# Side-chain replacements in a minibinder for an archaeal acetyltransferase

The target was ribosomal-protein-alanine N-acetyltransferase from Archaea.

Target sequence: MRRIKIESASTTDLQILYKIERECFSSEAFSIEELSFLIRNPNSISLMAKIGKEIAGFIIGLVYNRESEKIGHILTLDVAKKYRRKGVAMELMKKLEEKFREKKVEECFLEVRIDNEAAKSLYRKLGYREITCLKDYYGSGVHGIRLKKVLI

Starting minibinder: NWILDLLEPYRSNKEAAAVLDYAKDQELEYEGIYEVFEKVYNYYVENGGVSKETIQTFKDVLIFLETIRKR

Predicted complex (target, then binder):
């Protein structure tokens, strides 16, 4: 069984992360400037998964306050095509949730396309629940759903 | 509005804080928040009167809002 190691991502990893982002999102990929900005943001937690010396995927989460409640928000979860269906997304999610709990995050939110069955299955396994439908969230006729998990 | 909550770290800049207060007071949604930051940013770029750090802060806010729209 190949070992998946989860590490902090930084701007030194930017070119490889951008390549993965382009592979995952094509025309809707973050620009390299947007990725750099997100990774540097002090309210973000950026993690990458490595298998051997290769970066297999990454995740970016945000932590912010809503009134007196601390909220986690998963902005993107990317797995390189070569490394899909090997547990990479699951490990990234588990580690980010651990980091969120360390920061006393109470609830975690994310959005996903309504037709992304693989991602929805993953999130359900992790205990996320669908809380609302988001009409046209990703473009005309391209709907999303918002999911939530209580961490504390 | 969660977008305004997400932008709270930018309050360390006085000019951005003023725009955030306006947006909250006017109960703006995503498009309105983007438009007011963009208009103020363009005004500062064209007319000056603020530091280069403030110009960069507004640019950073606009980039952040654009990334949110994608996800």
């Amino acid at each position: 069984m190949r070992r998946i190691k989860i590490e902090s991502a930084s701007t030194t990893d930017l070119q490889i992360l951008y390549k993965i982002e382009r592979e995952c999102f094509s025309s809707e990929a973050f620009s390299i400037e947007e990725l750099s900005f997100l990774i540097r943001n002090p309210n973000s937690i950026s993690l990458m998964a490595k298998i051997g010396k290769e970066i297999a995927g990454f995740i970016i989460g945000l932590v912010y306050n809503r009134e007196s409640e601390k909220i986690g928000h998963i902005l993107t979860l990317d797995v390189a095509k070569k490394y899909r269906r090997k547990g990479v997304a699951m490990e990234l999610m588990k580690k980010l949730e651990e980091k969120f709990r360390e920061k006393k995050v109470e609830e975690c939110f994310l959005e996903v396309r309504i037709d992304n069955e693989a991602a929805k299955s993953l999130y359900r396994k992790l205990g996320y629940r669908e809380i609302t439908c988001l009409k046209d969230y990703y473009g005309s006729g391209v709907h999303g759903i918002r999911l939530k998990k209580v961490l504390i | 509005n969660w977008i305004l909550d997400l932008l709270e770290p930018y309050r360390s800049n006085k000019e951005a804080a003023a725009v955030l207060d306006y947006a909250k007071d006017q109960e703006l949604e995503y498009e309105g928040i983007y438009e007011v930051f963009e208009k103020v940013y363009n005004y500062y770029v064209e007319n000056g009167g603020v530091s280069k750090e403030t110009i960069q802060t507004f640019k950073d806010v606009l980039i952040f809002l654009e990334t949110i729209r994608k996800r």

All the structures and binding effects described here were computed, and none was measured.

## Candidate 1: D60M

Methionine replaced D60, in the binder's fourth helix, where the aspartate only grazed target F37. The calculation disfavored the change, so the starting design remained the baseline. The variant could not be placed reliably on the target, which left no contacts to explain the result.

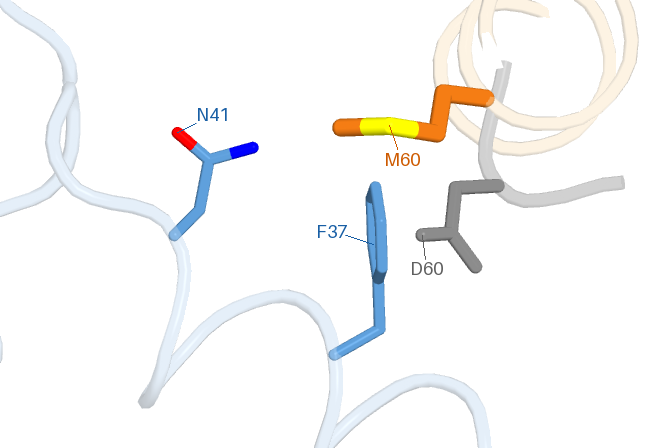
D60M beside target F37 and N41, with the old side chain in gray, the new one in orange and target residues in blue. Each close-up shows one of several predicted models, with close polar atoms joined by dashes; only those that persist from model to model count as bonds in the text.

## Candidate 2: R71N

The binder's terminal residue, R71, became asparagine. The arginine formed a salt bridge with target E21, lay against F25, F30 and L75, and hydrogen-bonded to T76 and the backbone of E28. Its own backbone hydrogen-bonded to target Y138.

This candidate came out behind in the prediction, and its position on the target was uncertain. Asparagine is short and neutral, so it probably could neither span the hydrophobic surface nor pair with the glutamate.

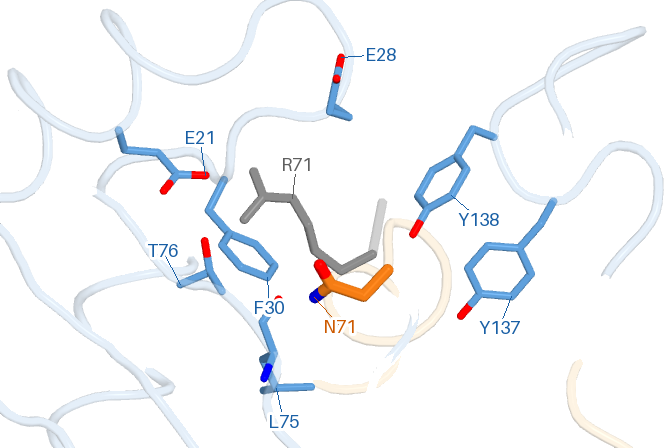
R71N with target residues including E21, F30, T76 and Y138.

## Candidate 3: K70L

Leucine took the place of K70, a residue in the binder's terminal loop that made only glancing contact with target E28, A29 and Y138. The modelled interaction got weaker, and no dependable binding arrangement emerged. Even a loosely placed lysine may be useful near an acidic part of the target, and leucine has no charge to offer.

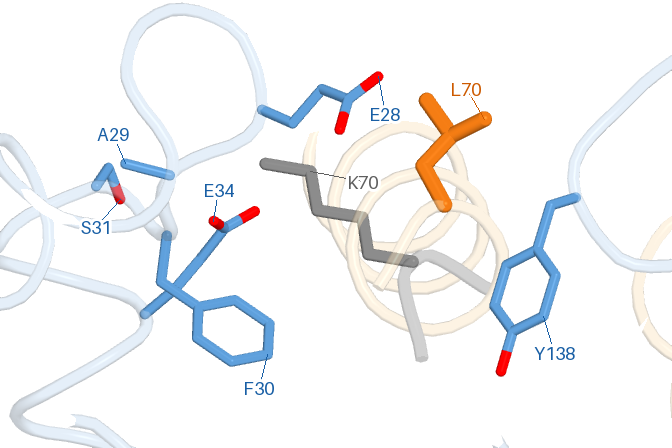
K70L near target E28, A29, E34 and Y138.

## Candidate 4: K70V

The same lysine, at the fringe of target E28, A29 and Y138, was changed to valine. Valine was also disfavored by the calculation, again without a trustworthy model of the complex. With leucine and valine faring alike, simply adding a hydrophobic group here seemed a poor trade for the lysine.

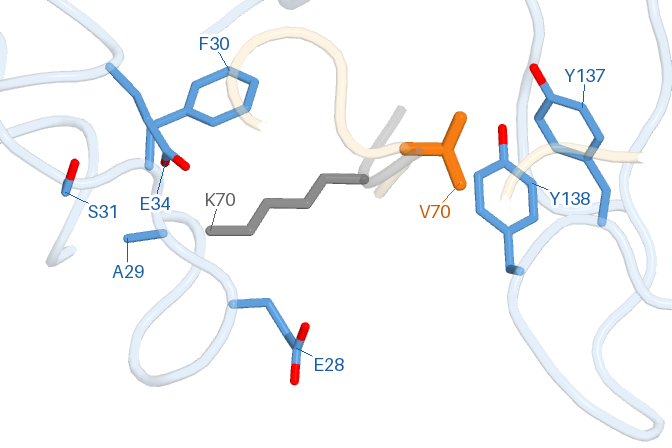
K70V among target E28, A29, F30, Y137 and Y138.

## Candidate 5: R71Q

Glutamine was substituted for binder R71, which had reached past target F25 and F30 to E21. The prediction put it behind the baseline and left its placement unresolved. Glutamine is longer than asparagine and can donate hydrogen bonds, but that was apparently no substitute for arginine's reach and positive charge.

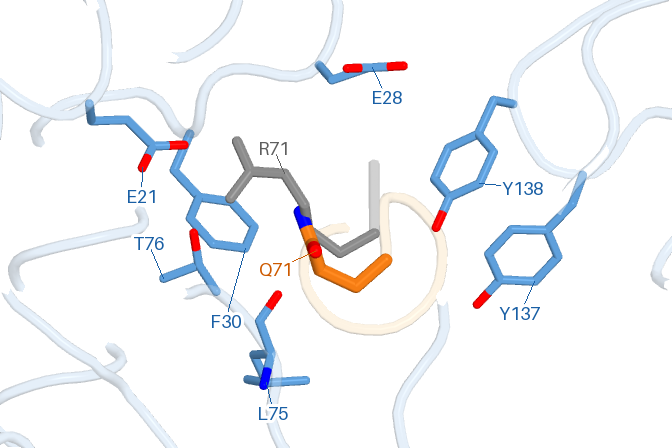
R71Q alongside target E21, E28, F30 and T76.

## Candidate 6: R71P

Here binder R71, the partner of target E21 and T76, became proline. The result was a weaker modelled interaction, with no clear docking position. Proline's side chain loops back onto its own backbone, so it presumably left the space around the arginine's tip empty.

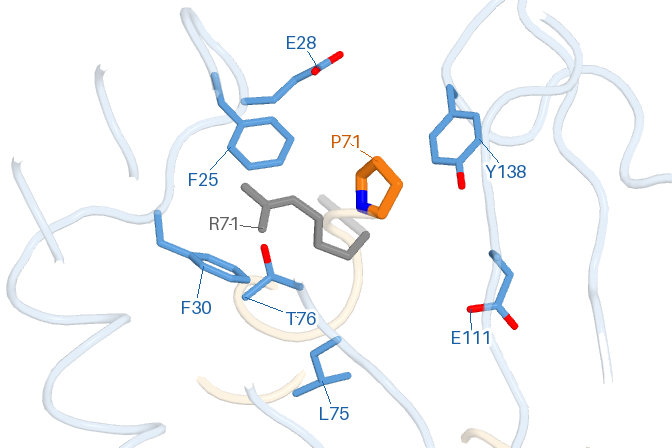
R71P with target F25, F30, L75, T76 and Y138.

## Candidate 7: T67W

T67, in the binder's fourth helix, nestled against target F30, E34 and L38. Replacing it with tryptophan was disfavored by the calculation. The complex was too uncertain to show new contacts, though a bulky indole ring could plausibly have overfilled a space that accommodated threonine.

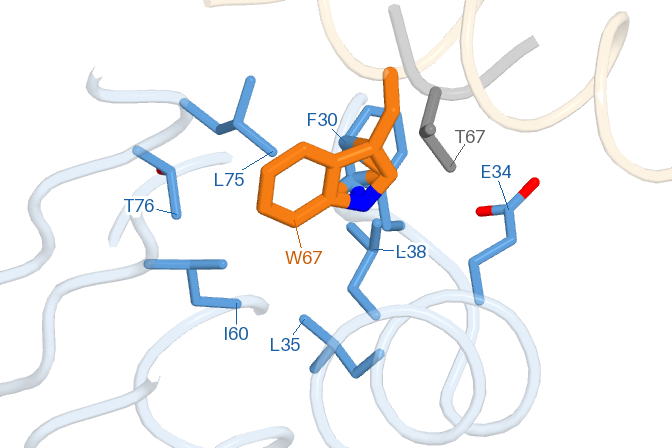
T67W amid target F30, E34, L38 and L75.

## Candidate 8: K70Y and R71P

Both of the binder's terminal residues changed. Tyrosine replaced K70, which skimmed target E28, A29 and Y138, and proline replaced R71, the partner of target E21. The pair came out behind in the prediction and had no well-defined place on the target. R71P had already been disfavored alone and may have accounted for this, so the tyrosine's own effect remained unknown.

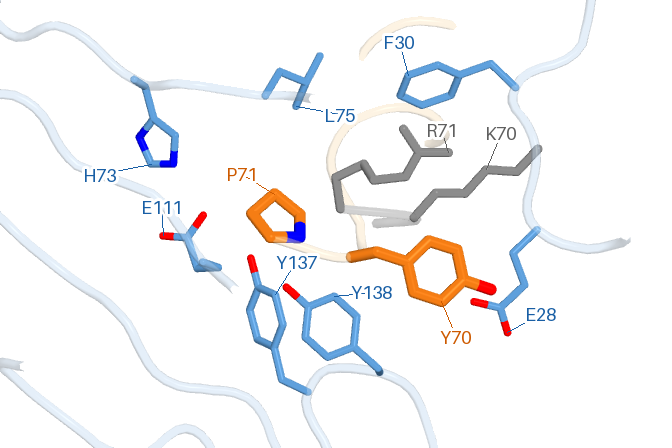
K70Y and R71P laid onto the earlier design's pose, near target F30, H73, Y137 and Y138.

## Candidate 9: D60V and R71M

Valine went in at binder D60, on the edge of target F37, and methionine at R71, which linked target E21 to the nearby aromatic residues. The modelled interaction weakened, and the binding geometry was unreliable. Methionine can mimic arginine's hydrocarbon stem but lacks its charged tip. That was a plausible cost, although the two replacements could not be separated.

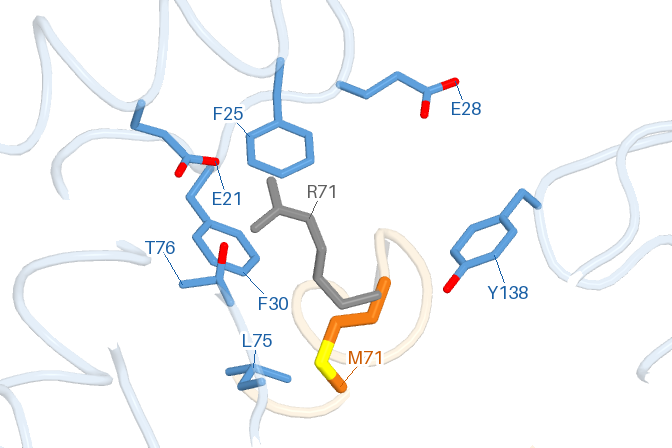
R71M laid onto the earlier design's pose, with target E21, F25, F30 and T76.

## Candidate 10: L6K and D60P

L6, in the binder's first helix, rested on target L62 and Y64. It became lysine, while binder D60, lightly touching target F37, became proline. The calculation disfavored the combination and produced no credible complex, so the starting design was still the baseline. Either change could have been responsible: lysine brings a charge to a hydrophobic contact, and proline tends to disrupt helices.

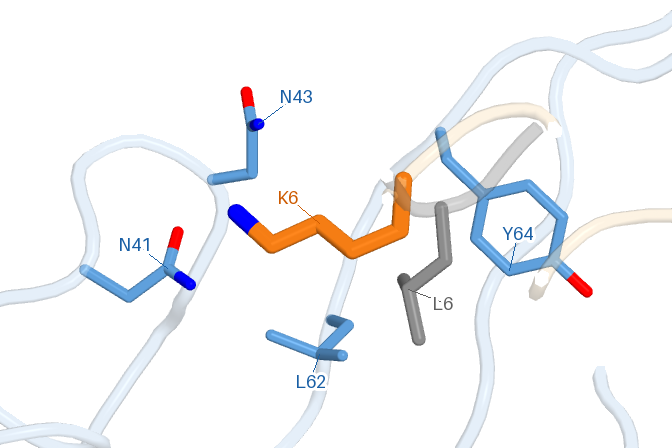
L6K beside target N41, N43, L62 and Y64.

## Candidate 11: L6A

Binder L6, lying against target L62 and Y64, was changed to alanine. This candidate came out far ahead in the prediction and became the baseline.

A6 kept the contact with target Y64 and no longer reached L62, so the contacts alone did not explain the gain. Perhaps leucine was too bulky for the gap, and the smaller, helix-friendly alanine let the binder sit more comfortably.

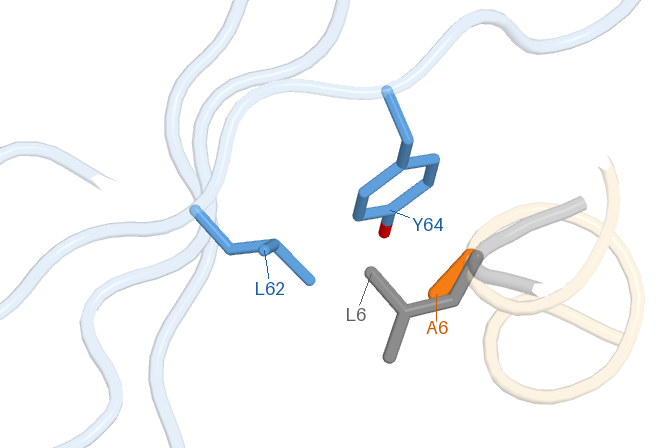
L6A against target L62 and Y64.

## Candidate 12: E66R

With L6A carried forward, arginine replaced E66 in the binder's fourth helix. That glutamate had been close to another negative charge, target E34. The modelled interaction got stronger, and E66R joined the baseline.

The new arginine formed a salt bridge with target E34. Turning a repulsion into an attraction was the likely source of the benefit, and it shows why like charges facing each other across an interface deserve a look.

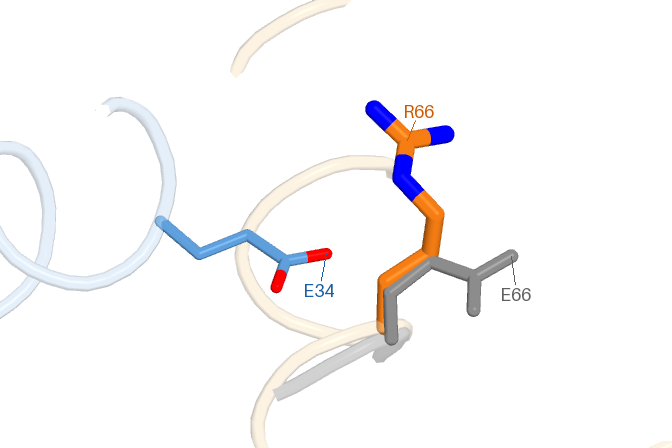
E66R next to target E34.

## Candidate 13: D60L

In the baseline carrying L6A and E66R, binder D60 sat against target F37. A leucine in its place was strongly disfavored by the calculation, and the aspartate stayed.

L60 contacted target F37 and L62, but the binder shifted. Its W2 left target Y64 and H73 for Y137, and its D5 lost Y64, while its P9 met Y64 and its I63 met target L38. The extra hydrophobic contact may have come at the price of a poorer seat for the first helix.

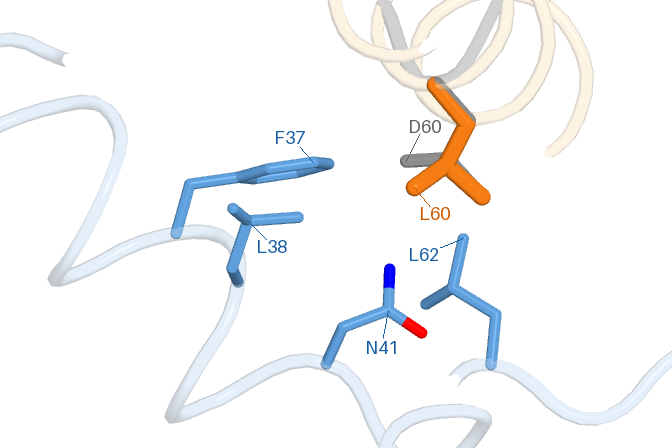
D60L near target F37, L38, N41 and L62, with the old binder laid onto the new pose.

## Candidate 14: I68L and K70P

Binder I68, which only brushed target L75, became leucine, and K70 became proline. In this baseline the lysine hydrogen-bonded to the backbone of target A29, leaned on F30 and formed a salt bridge with E34. The modelled interaction became much stronger, and both replacements were carried forward.

L68 settled against target L75, and P70 against target Y137 and Y138. Binder W2 also reached L75, while binder R66 added a salt bridge to target E33 and closer contact with E34. Binder R71 gave up its contacts with target E28, L75 and Y138 but kept the rest.

Leucine's different branching may have suited target L75, and proline may have stiffened the tail while presenting its ring to the tyrosines. Leucine and valine at position 70 could not have restrained the backbone that way. Neither replacement was tested alone, so the credit belongs to the pair.

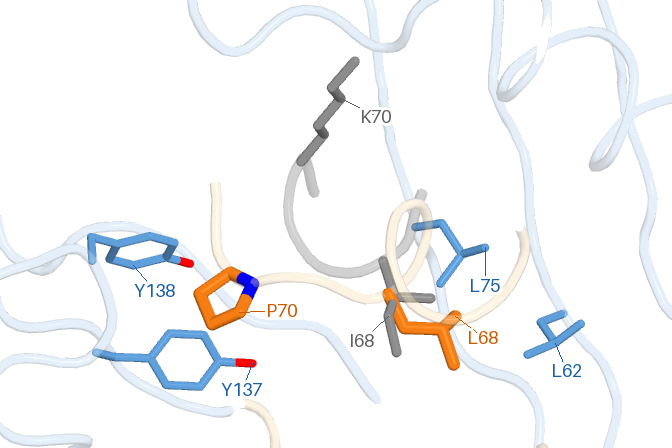
I68L and K70P with target L62, L75, Y137 and Y138, the old binder laid onto the new pose.

## Candidate 15: R71D

Aspartate replaced binder R71, which still paired with target E21, lay along F25 and F30, and hydrogen-bonded to T76. The candidate fell far behind in the prediction.

D71 merely grazed target S27 and E28. Binder R69 picked up target Y137, but binder W2 lost L75 and binder R66 lost its salt bridge to E33. A short, negative side chain was probably ill suited to a site lined with aromatic rings and a glutamate.

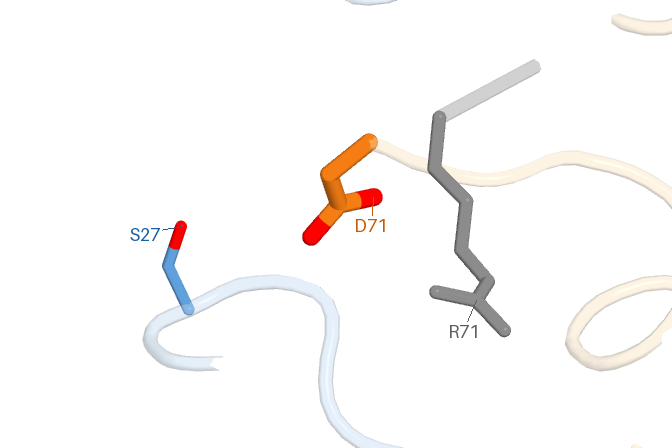
R71D beside target S27, with the old binder laid onto the new pose.

## Candidate 16: W2E and T67V

Binder W2, which covered target Y64, H73 and L75, became glutamate. Binder T67, tucked against target F30, E34 and L38, became valine. Together they made the modelled interaction much weaker, and neither was kept.

E2 stayed against target Y64, hydrogen-bonded to it and formed a salt bridge with R146, while V67 retained threonine's neighbors. Binder K59 took over the pairing with target E33 from binder R66, and binder P70 gained contacts with E111 and Y137, but binder L68 came away from L75. The new polar contacts may not have repaid the loss of a broad aromatic surface, although valine could also have contributed.

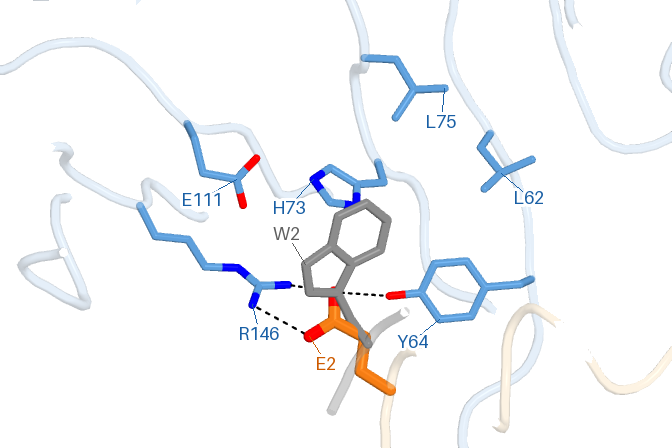
W2E with target Y64, H73, L75 and R146.

## Candidate 17: Y10I and R71L

Isoleucine replaced binder Y10, by then only marginally in touch with target F37, and leucine replaced R71 at target E21, F25, F30 and T76. The calculation strongly disfavored this candidate.

I10 had no consistent contact with the target, and L71 only skimmed target E28, F30 and Y138. Binder W2 also lost target L75. Removing arginine seemed the likelier cause, given its extensive contacts, but this pair did not isolate it.

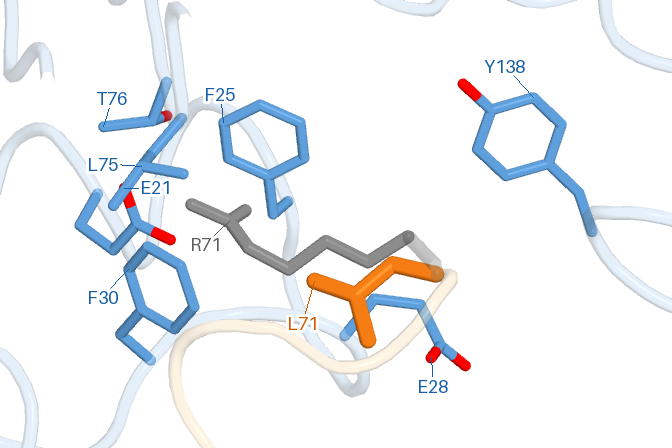
R71L among target E21, F25, F30 and Y138.

## Candidate 18: W2F

Phenylalanine was substituted for binder W2, which lay across target Y64, H73 and L75. The prediction was essentially level with the baseline, and tryptophan stayed.

F2 held on to target Y64 and H73 without reaching L75, and binder A6 lost its contact with Y64. A smaller aromatic ring therefore appeared able to do most of the work at this position.

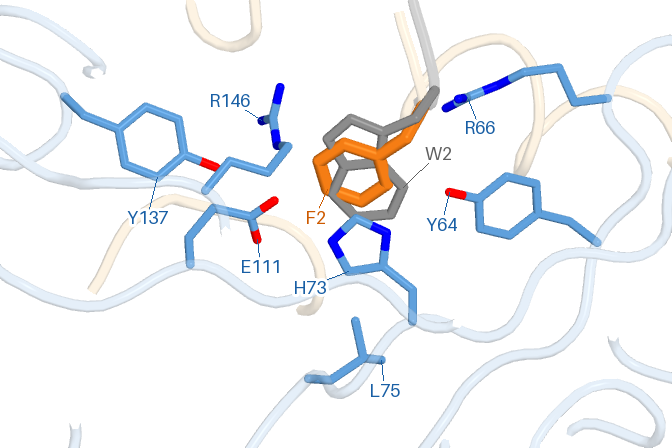
W2F beside target Y64, H73 and L75.

## Candidate 19: R71L

Leucine replaced binder R71, the partner of target E21, F25, F30 and T76, this time with Y10 unchanged. The modelled interaction got much weaker, and the baseline stood.

L71 rested on target Y138 and made none of the arginine's contacts, while binder W2 again lost target L75. This replacement alone was thus enough for a large predicted loss, suggesting that hydrophobic bulk could not stand in for length and charge.

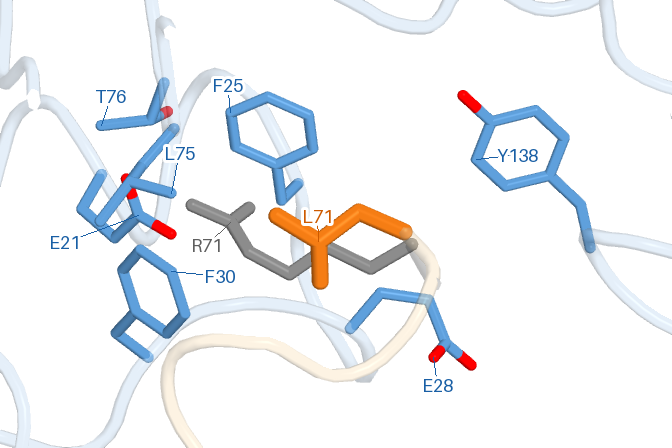
R71L with target E21, F25, F30, T76 and Y138.

## The design with L6A, E66R, I68L and K70P

Candidate 14 was the best overall and came out far ahead of the starting design in the prediction, with a confidently modelled interface.

Its sequence: NWILDALEPYRSNKEAAAVLDYAKDQELEYEGIYEVFEKVYNYYVENGGVSKETIQTFKDVLIFLRTLRPR

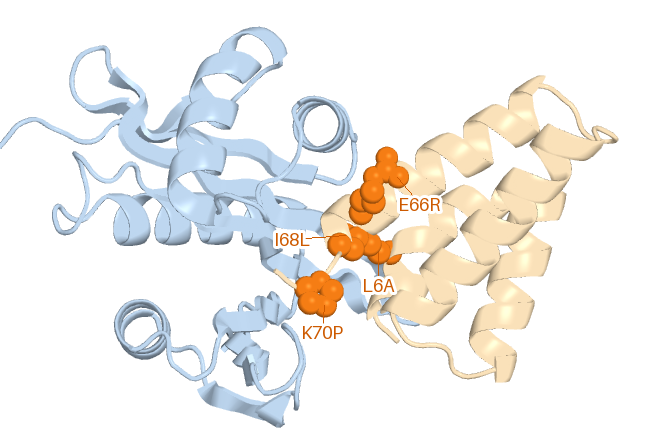
The whole final complex, with the target in pale blue, the binder in pale orange and the side chains that differ from the start as orange spheres.

## What the predictions favored for this target

The most consistent preference was for arginine at binder position 71, reaching along target F25 and F30 to E21 and T76. Every candidate without it was disfavored, whether the substitute was polar, acidic, hydrophobic or proline. Nearby, the predictions favored binder L68 and P70 as a pair, against target L75 and the tyrosines Y137 and Y138. Leucine and valine at position 70 both fell behind lysine.

Positive charge also suited the acidic patch at target E33 and E34, where binder R66 was favored over glutamate. In the final model, binder R69 paired with E34 as well and contacted the target's E28 to F30 loop, though it was never varied.

Along the fourth helix, binder I63, F64 and T67 covered a largely hydrophobic surface that included target F30, F37, L38 and L62. The predictions preferred compact threonine to tryptophan at position 67, and aspartate to methionine or leucine at position 60, so extra hydrophobic bulk at those sites looked best avoided.

On the first helix, the calculation favored a small alanine over leucine at position 6, beside target Y64. At position 2, it supported keeping an aromatic ring against target Y64 and H73, with tryptophan and phenylalanine about equal.